# Side-chain replacements in a minibinder against YycJ

The target is YycJ, a putative bacterial metallo-hydrolase. The site centres on one helix, the loop that follows it and the target's N-terminal segment.

Target sequence: MLIDYSEKKNVKFISLASGSSGNCYFFSNGVVSFVIDFGIGLRTARKRLAEYNMKLEDIDFVLVTHDHIDHIKHLGTFAEKFSKPVYATESLHNALSNHFATRGKLTSSRVYIESEKEFCFNDVSITPFQVPHDGTDNYGYFINMSGVKIVVATDVGRVNSSLIKYASISNHLIFESNYDRTMLEEGPYPKSLIDRISNGKGHLSNEETANAIKEFYHCEIKSLLLCHLSANNNTPARAIETAGMALLEVGAIPGVDLLLECLPRGSASKLYQF

Starting binder, 68 residues: MSEKEKEKKIVERLRKAVMETYKRLKDPEVIKELEKNGIGHSTAMIIFFELIKFVVEELKEVKKIKKK

Predicted starting complex, target first:
Amino acid sequence: MLIDYSEKKNVKFISLASGSSGNCYFFSNGVVSFVIDFGIGLRTARKRLAEYNMKLEDIDFVLVTHDHIDHIKHLGTFAEKFSKPVYATESLHNALSNHFATRGKLTSSRVYIESEKEFCFNDVSITPFQVPHDGTDNYGYFINMSGVKIVVATDVGRVNSSLIKYASISNHLIFESNYDRTMLEEGPYPKSLIDRISNGKGHLSNEETANAIKEFYHCEIKSLLLCHLSANNNTPARAIETAGMALLEVGAIPGVDLLLECLPRGSASKLYQF
Amino acid sequence: MSEKEKEKKIVERLRKAVMETYKRLKDPEVIKELEKNGIGHSTAMIIFFELIKFVVEELKEVKKIKKK
């Protein structure tokens, strides 16, 4: 962002991984640290955090979006080793109790939360909200951390009113932009898989993300970080083009009025100061 | 004029240039001319966003040099 008029807060973000092979999003204000999802191994998480002098041991809690393997693959291992709170709705915790990656491993960590109800860990306020994905309840998170408002919404099948509501009052978004429609439709996937990805229960296309941006954009948004990009059906250039055009149509210039970037798939992002 | 006022003026000129260029890239006659020369609209927009990114990064580097 070329000119930044916002008051600097001590809120830091690192995407440790984003995509179908693993998801883990790290946040810290220097006092409280947490992750959303734990789909990468502890050794990998430790290594990527250490690049920025952050420690795996300092993670105070985990938020879970849903029970797909790329989000929870190593959640049980983390929970057994550190016994930190794992926040999820009761229905999601029930699914985790039956999932091969987490069953029997969350007993000392389980904490229930409720959709559309704010809860707090110290000075961090968090509100889960439901988003459509694969017929399974998936949760986005609205986070207020040191006065900085953040939306995290990954694995979104279709944009709903809750997502728009929280995005419309946010300062920073980690927001899915999974596939380019042309690349998906003209690619090698069978018709049945294409239909599952694009049927309103799979993932957002770059075009659907662009339409959401035009609906929720406001001048207090300082970062829009596109996440969960498909390796096969997207590129950062196409995601940026599509989201960037939507921003231009509402009078916002990427790089000038807000940061617009894609999160990397198989590596840690840079350190973001929110 | 202060350095902050100069920066604001530069940013406003950049904003105007970006929005005017975007308006031209949407013009059907410009799209037609670019396609006639082998440049599709999506390719033109990708290049446009890359250029904006590079200009912003260069202005940040100029700002760092002046602070020394």

All structures and outcomes here are computed, and none is measured. The binder meets the site with its first and third helices. Each step makes one or more replacements in the parent, the best binder so far, and is compared with it.

## Arginine in place of Ser42

Q: What does a long, positive side chain do here in the third helix?

A: It is predicted to be advantageous. Serine hydrogen-bonds to the target's Glu241. Arginine forms salt bridges with the target's Asp180 and Glu241 and hydrogen-bonds to its Thr242, which probably outweighs lying against its like-charged Arg238. The replacement is kept.

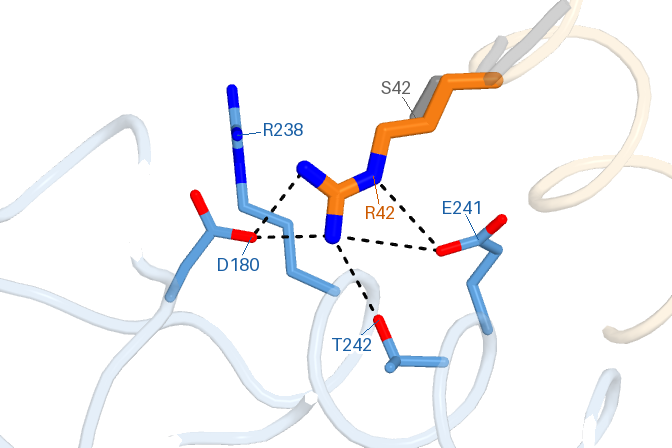
Arginine (orange) in place of Ser42 (gray), with target residues Asp180, Arg238, Glu241 and Thr242 (blue). Only one of the repeated predictions is pictured each time, with dashes for its possible hydrogen bonds; some don't hold up in repeat predictions, and the text doesn't count them.

## Phenylalanine in place of Met19 and His41, glutamine in place of Lys60

Q: How do these replacements fare together?

A: The design ranks higher and becomes the parent. Phe19 extends methionine's contact with the target's Ile253 to its Leu248 and Gly251. Phe41 rests on the target's Met245, which histidine only grazes. Gln60 hydrogen-bonds to the target's Ile3 backbone, whereas lysine merely brushes that segment. Broader nonpolar packing and new hydrogen bonds may both help, but their shares cannot be separated.

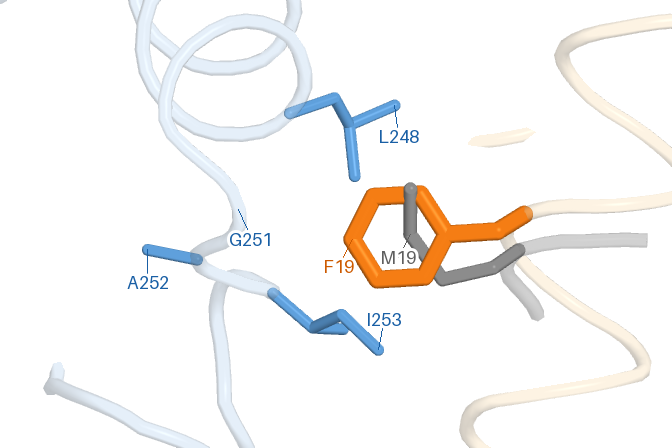
Phenylalanine in place of Met19, with target residues Leu248, Gly251, Ala252 and Ile253.

## Alanine in place of Val11, glutamate in place of Met45, methionine in place of Phe49

Q: What follows when these nonpolar interface residues change?

A: Predicted binding is far weaker, and the parent stays. No reliable complex emerges, so the new contacts are unknown. In the parent, Val11 touches the target's Met1 and Leu2, while Met45 and Phe49 both lie against its Glu241 and Met245. Lost packing and repulsion between the new glutamate and Glu241 are plausible causes.

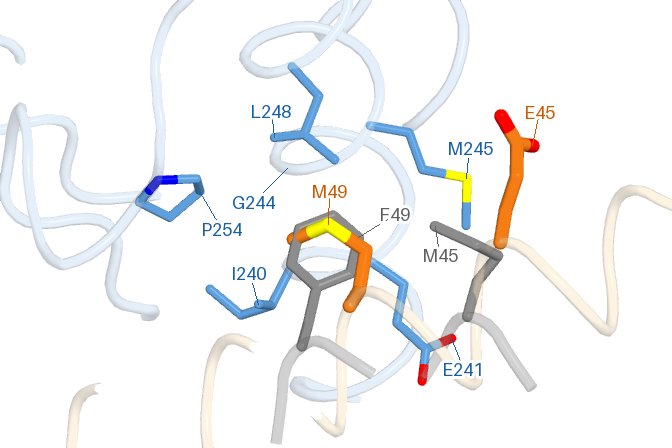
Methionine in place of Phe49 and glutamate in place of Met45, with target residues including Glu241, Met245 and Leu248.

## Phenylalanine in place of Leu14, asparagine in place of Leu34

Q: What comes of replacing these leucines in the first and second helices?

A: The predicted effect is positive, and both replacements carry forward. Phe14 sits against the target's Val256, which leucine scarcely reaches. Binder position 34 has no lasting target contact before or after. The ring's longer reach is the likelier explanation, though this step does not isolate it.

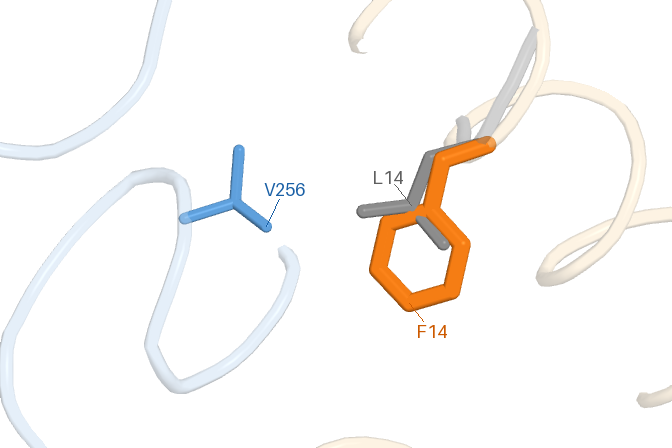
Phenylalanine in place of Leu14, with the target's Val256.

## Phenylalanine in place of Met45, tyrosine in place of Phe48, isoleucine in place of Lys63

Q: How does this third-helix combination compare?

A: It ranks far lower and is dropped. Phe45 trades methionine's contact with the target's Glu241 for its Leu248, while binder positions 48 and 63 remain marginal. The binder's Glu7 and Val11 lose contacts at the target's N-terminus, perhaps because added bulk shifts the binder.

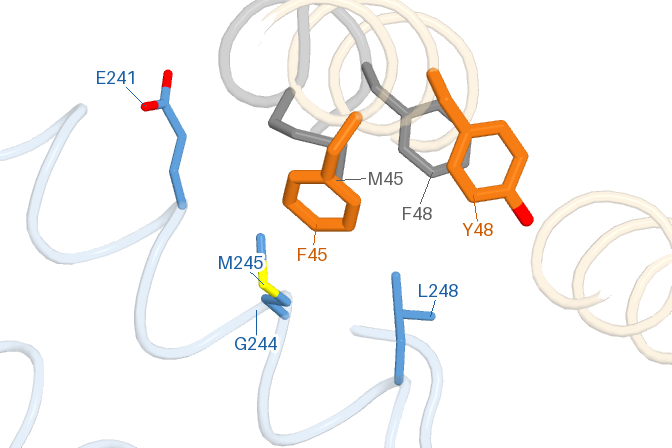
Phenylalanine in place of Met45 and tyrosine in place of Phe48, with target residues Glu241, Gly244, Met245 and Leu248.

## Arginine in place of Lys26, serine in place of Phe49

Q: What happens when one basic residue replaces another and a ring becomes serine?

A: The pair is predicted to be very damaging, so the parent stands. Phe49 spans the target's Glu241, Gly244, Met245, Leu248 and Pro254, a surface that serine hardly reaches. Arg26 loses lysine's salt bridge to the target's Glu249. Either loss could contribute.

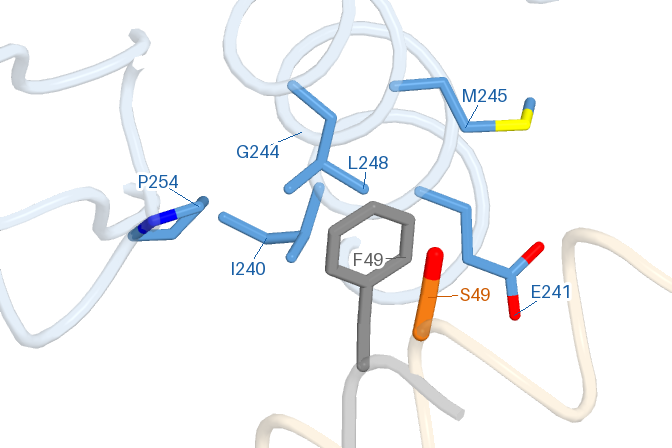
Serine in place of Phe49, with target residues including Gly244, Met245, Leu248 and Pro254.

## Tryptophan in place of Val11 and Tyr22, valine in place of Arg15

Q: How does the design respond to this reshaping of its first helix?

A: Predicted binding is much weaker, and the step is discarded. The binder cannot be placed with confidence. In the parent, Arg15 forms a salt bridge with the target's Asp257 and Tyr22 hydrogen-bonds to its Glu249. Removing that charge and hydroxyl may hurt, as may crowding by the tryptophans.

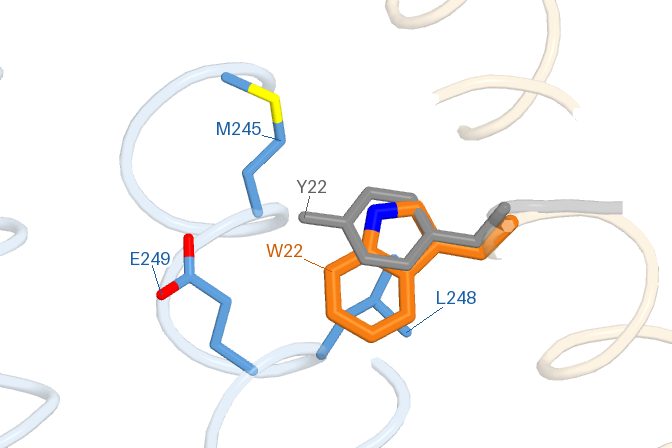
Tryptophan in place of Tyr22, with target residues Met245, Leu248 and Glu249.

## Histidine in place of Phe14

Q: What does a smaller, more polar ring do here?

A: The design ranks lower, and Phe14 stays. Histidine loses the contact with the target's Val256, and contacts at the target's N-terminus also slip. As a lone replacement, it supports the inference that Val256 favors a large nonpolar partner.

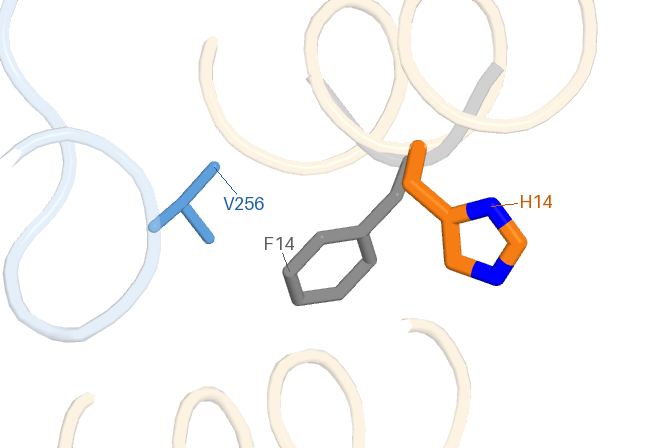
Histidine in place of Phe14, with the target's Val256.

## Tryptophan in place of Phe48

Q: What does a larger ring do at the edge of the interface?

A: The predicted effect is strongly negative, so Phe48 remains. Tryptophan settles against the target's Leu248, which phenylalanine only brushes, yet the binder's Glu7 and Val11 lose contacts at the target's N-terminus. The local contacts do not explain the result; the binder may shift to accommodate the ring.

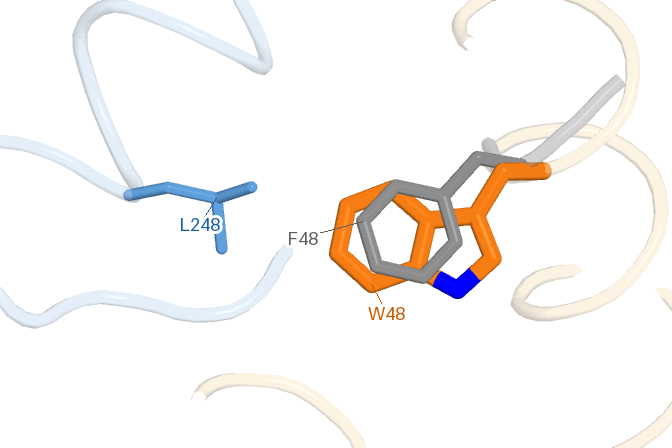
Tryptophan in place of Phe48, with the target's Leu248.

## Lysine in place of Phe48, aspartate in place of Phe49, arginine in place of Lys63

Q: How do these charged side chains fare in the third helix?

A: They are predicted to be severely damaging and are not kept. No dependable arrangement is found. Aspartate would face the largely nonpolar patch under Phe49, close to the target's acidic Glu241. That is a probable mismatch, although the other replacements may contribute.

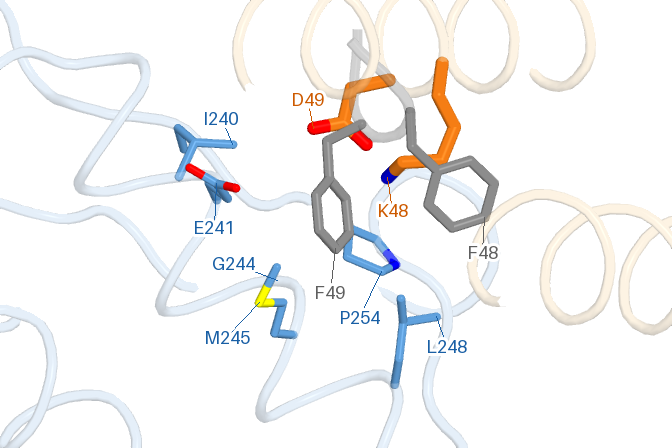
Aspartate in place of Phe49 and lysine in place of Phe48, with target residues including Glu241, Met245 and Leu248.

## Histidine in place of Phe49, glutamate in place of Gln60

Q: What is the effect of these roughly shape-preserving replacements?

A: The design ranks far lower, leaving the parent unchanged. His49 still meets the target's Glu241 and Gly244 but loses its hydrophobic Met245, Leu248 and Pro254, suggesting that a ring alone is not enough. At binder position 60, hydrogen bonding moves from the target's Ile3 backbone to that of Met1 and Leu2, which could also matter.

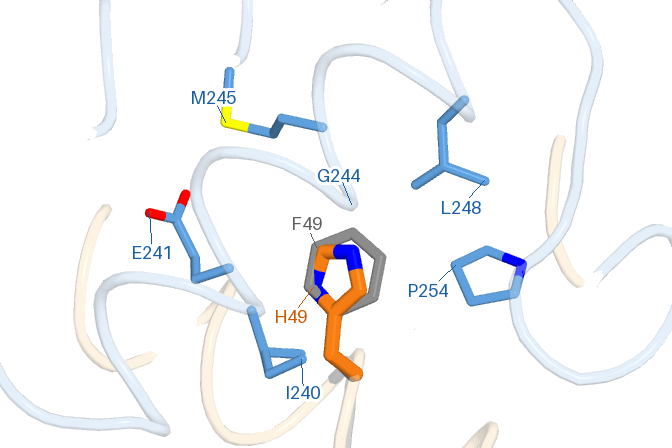
Histidine in place of Phe49, with target residues including Glu241, Gly244, Leu248 and Pro254.

## Valine in place of Phe41, leucine in place of Arg42

Q: What happens when these neighbours both become aliphatic?

A: Predicted binding is far weaker, and neither replacement is retained. Val41 loses the target's Met245. Leu42 still touches the target's Arg238 but cannot make arginine's salt bridges or hydrogen bond. This fits a preference for positive charge there, though both losses come together.

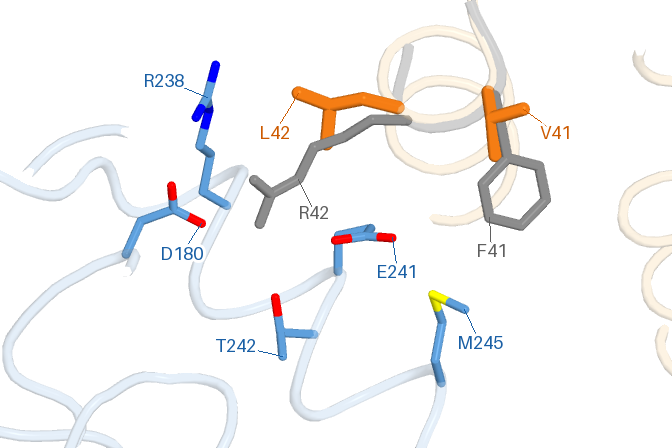
Leucine in place of Arg42 and valine in place of Phe41, with target residues including Asp180, Arg238, Glu241 and Met245.

## Tyrosine in place of Val11, leucine in place of Lys26, valine in place of Phe49

Q: How does this step across both contacting helices turn out?

A: Its predicted effect is strongly negative, and the parent is kept. Tyr11 leaves the target's N-terminus for its Val256 and Asp257. Leu26 gives up the salt bridge to the target's Glu249, and Val49 only skims the patch that phenylalanine covers. New contacts elsewhere apparently fail to compensate.

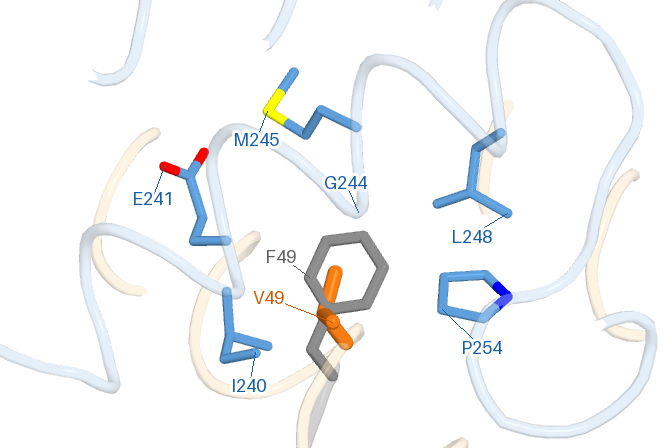
Valine in place of Phe49, with target residues including Ile240, Gly244, Leu248 and Pro254.

## Isoleucine in place of Glu7, histidine in place of Arg15, glutamate in place of Lys67

Q: What follows from replacing these charged residues?

A: The design ranks lower and is set aside. Ile7 loses glutamate's hold on the target's Met1 and Leu2. His15 still lies against the target's Ile253, but meets its Asp257 through a hydrogen bond instead of a salt bridge. These changes seem likelier causes than binder position 67, which has little contact to lose.

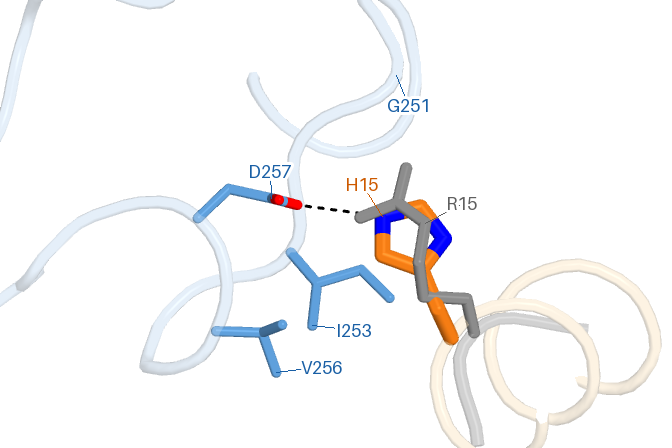
Histidine in place of Arg15, with target residues Gly251, Ile253, Val256 and Asp257.

## The final design

The best design comes from the fourth step and ranks far higher than the start, with a confidently predicted interface. It carries Phe14, Phe19, Asn34, Phe41, Arg42 and Gln60.

Final sequence: MSEKEKEKKIVERFRKAVFETYKRLKDPEVIKENEKNGIGFRTAMIIFFELIKFVVEELQEVKKIKKK

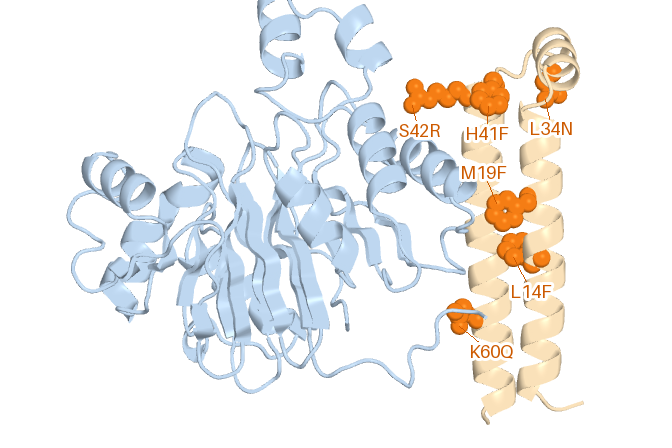
The final complex, with the target pale blue, the binder pale orange and side chains that differ from the start as orange spheres.

## What this target wants from a binder

The predictions favor a hydrophobic centre. The binder's Phe49 spans the target's helix and loop, Met45 and Phe41 cover the target's Met245, Phe19 meets its Leu248 and Ile253, and Phe14 reaches its Val256.

Around that centre they favor matched polar partners: the binder's Arg42 for the target's Asp180 and Glu241, Tyr22 and Lys26 for its Glu249, and Arg15 for its Asp257. The binder's Glu7, Val11 and Gln60 hold the target's N-terminal segment, where many lower-ranking designs lose contacts.

The predictions argue most directly against histidine at binder position 14 and tryptophan at 48, each tested alone. They also caution against giving up the salt bridges or Phe49. Every design lacking that ring ranks far lower, although each carries other replacements too.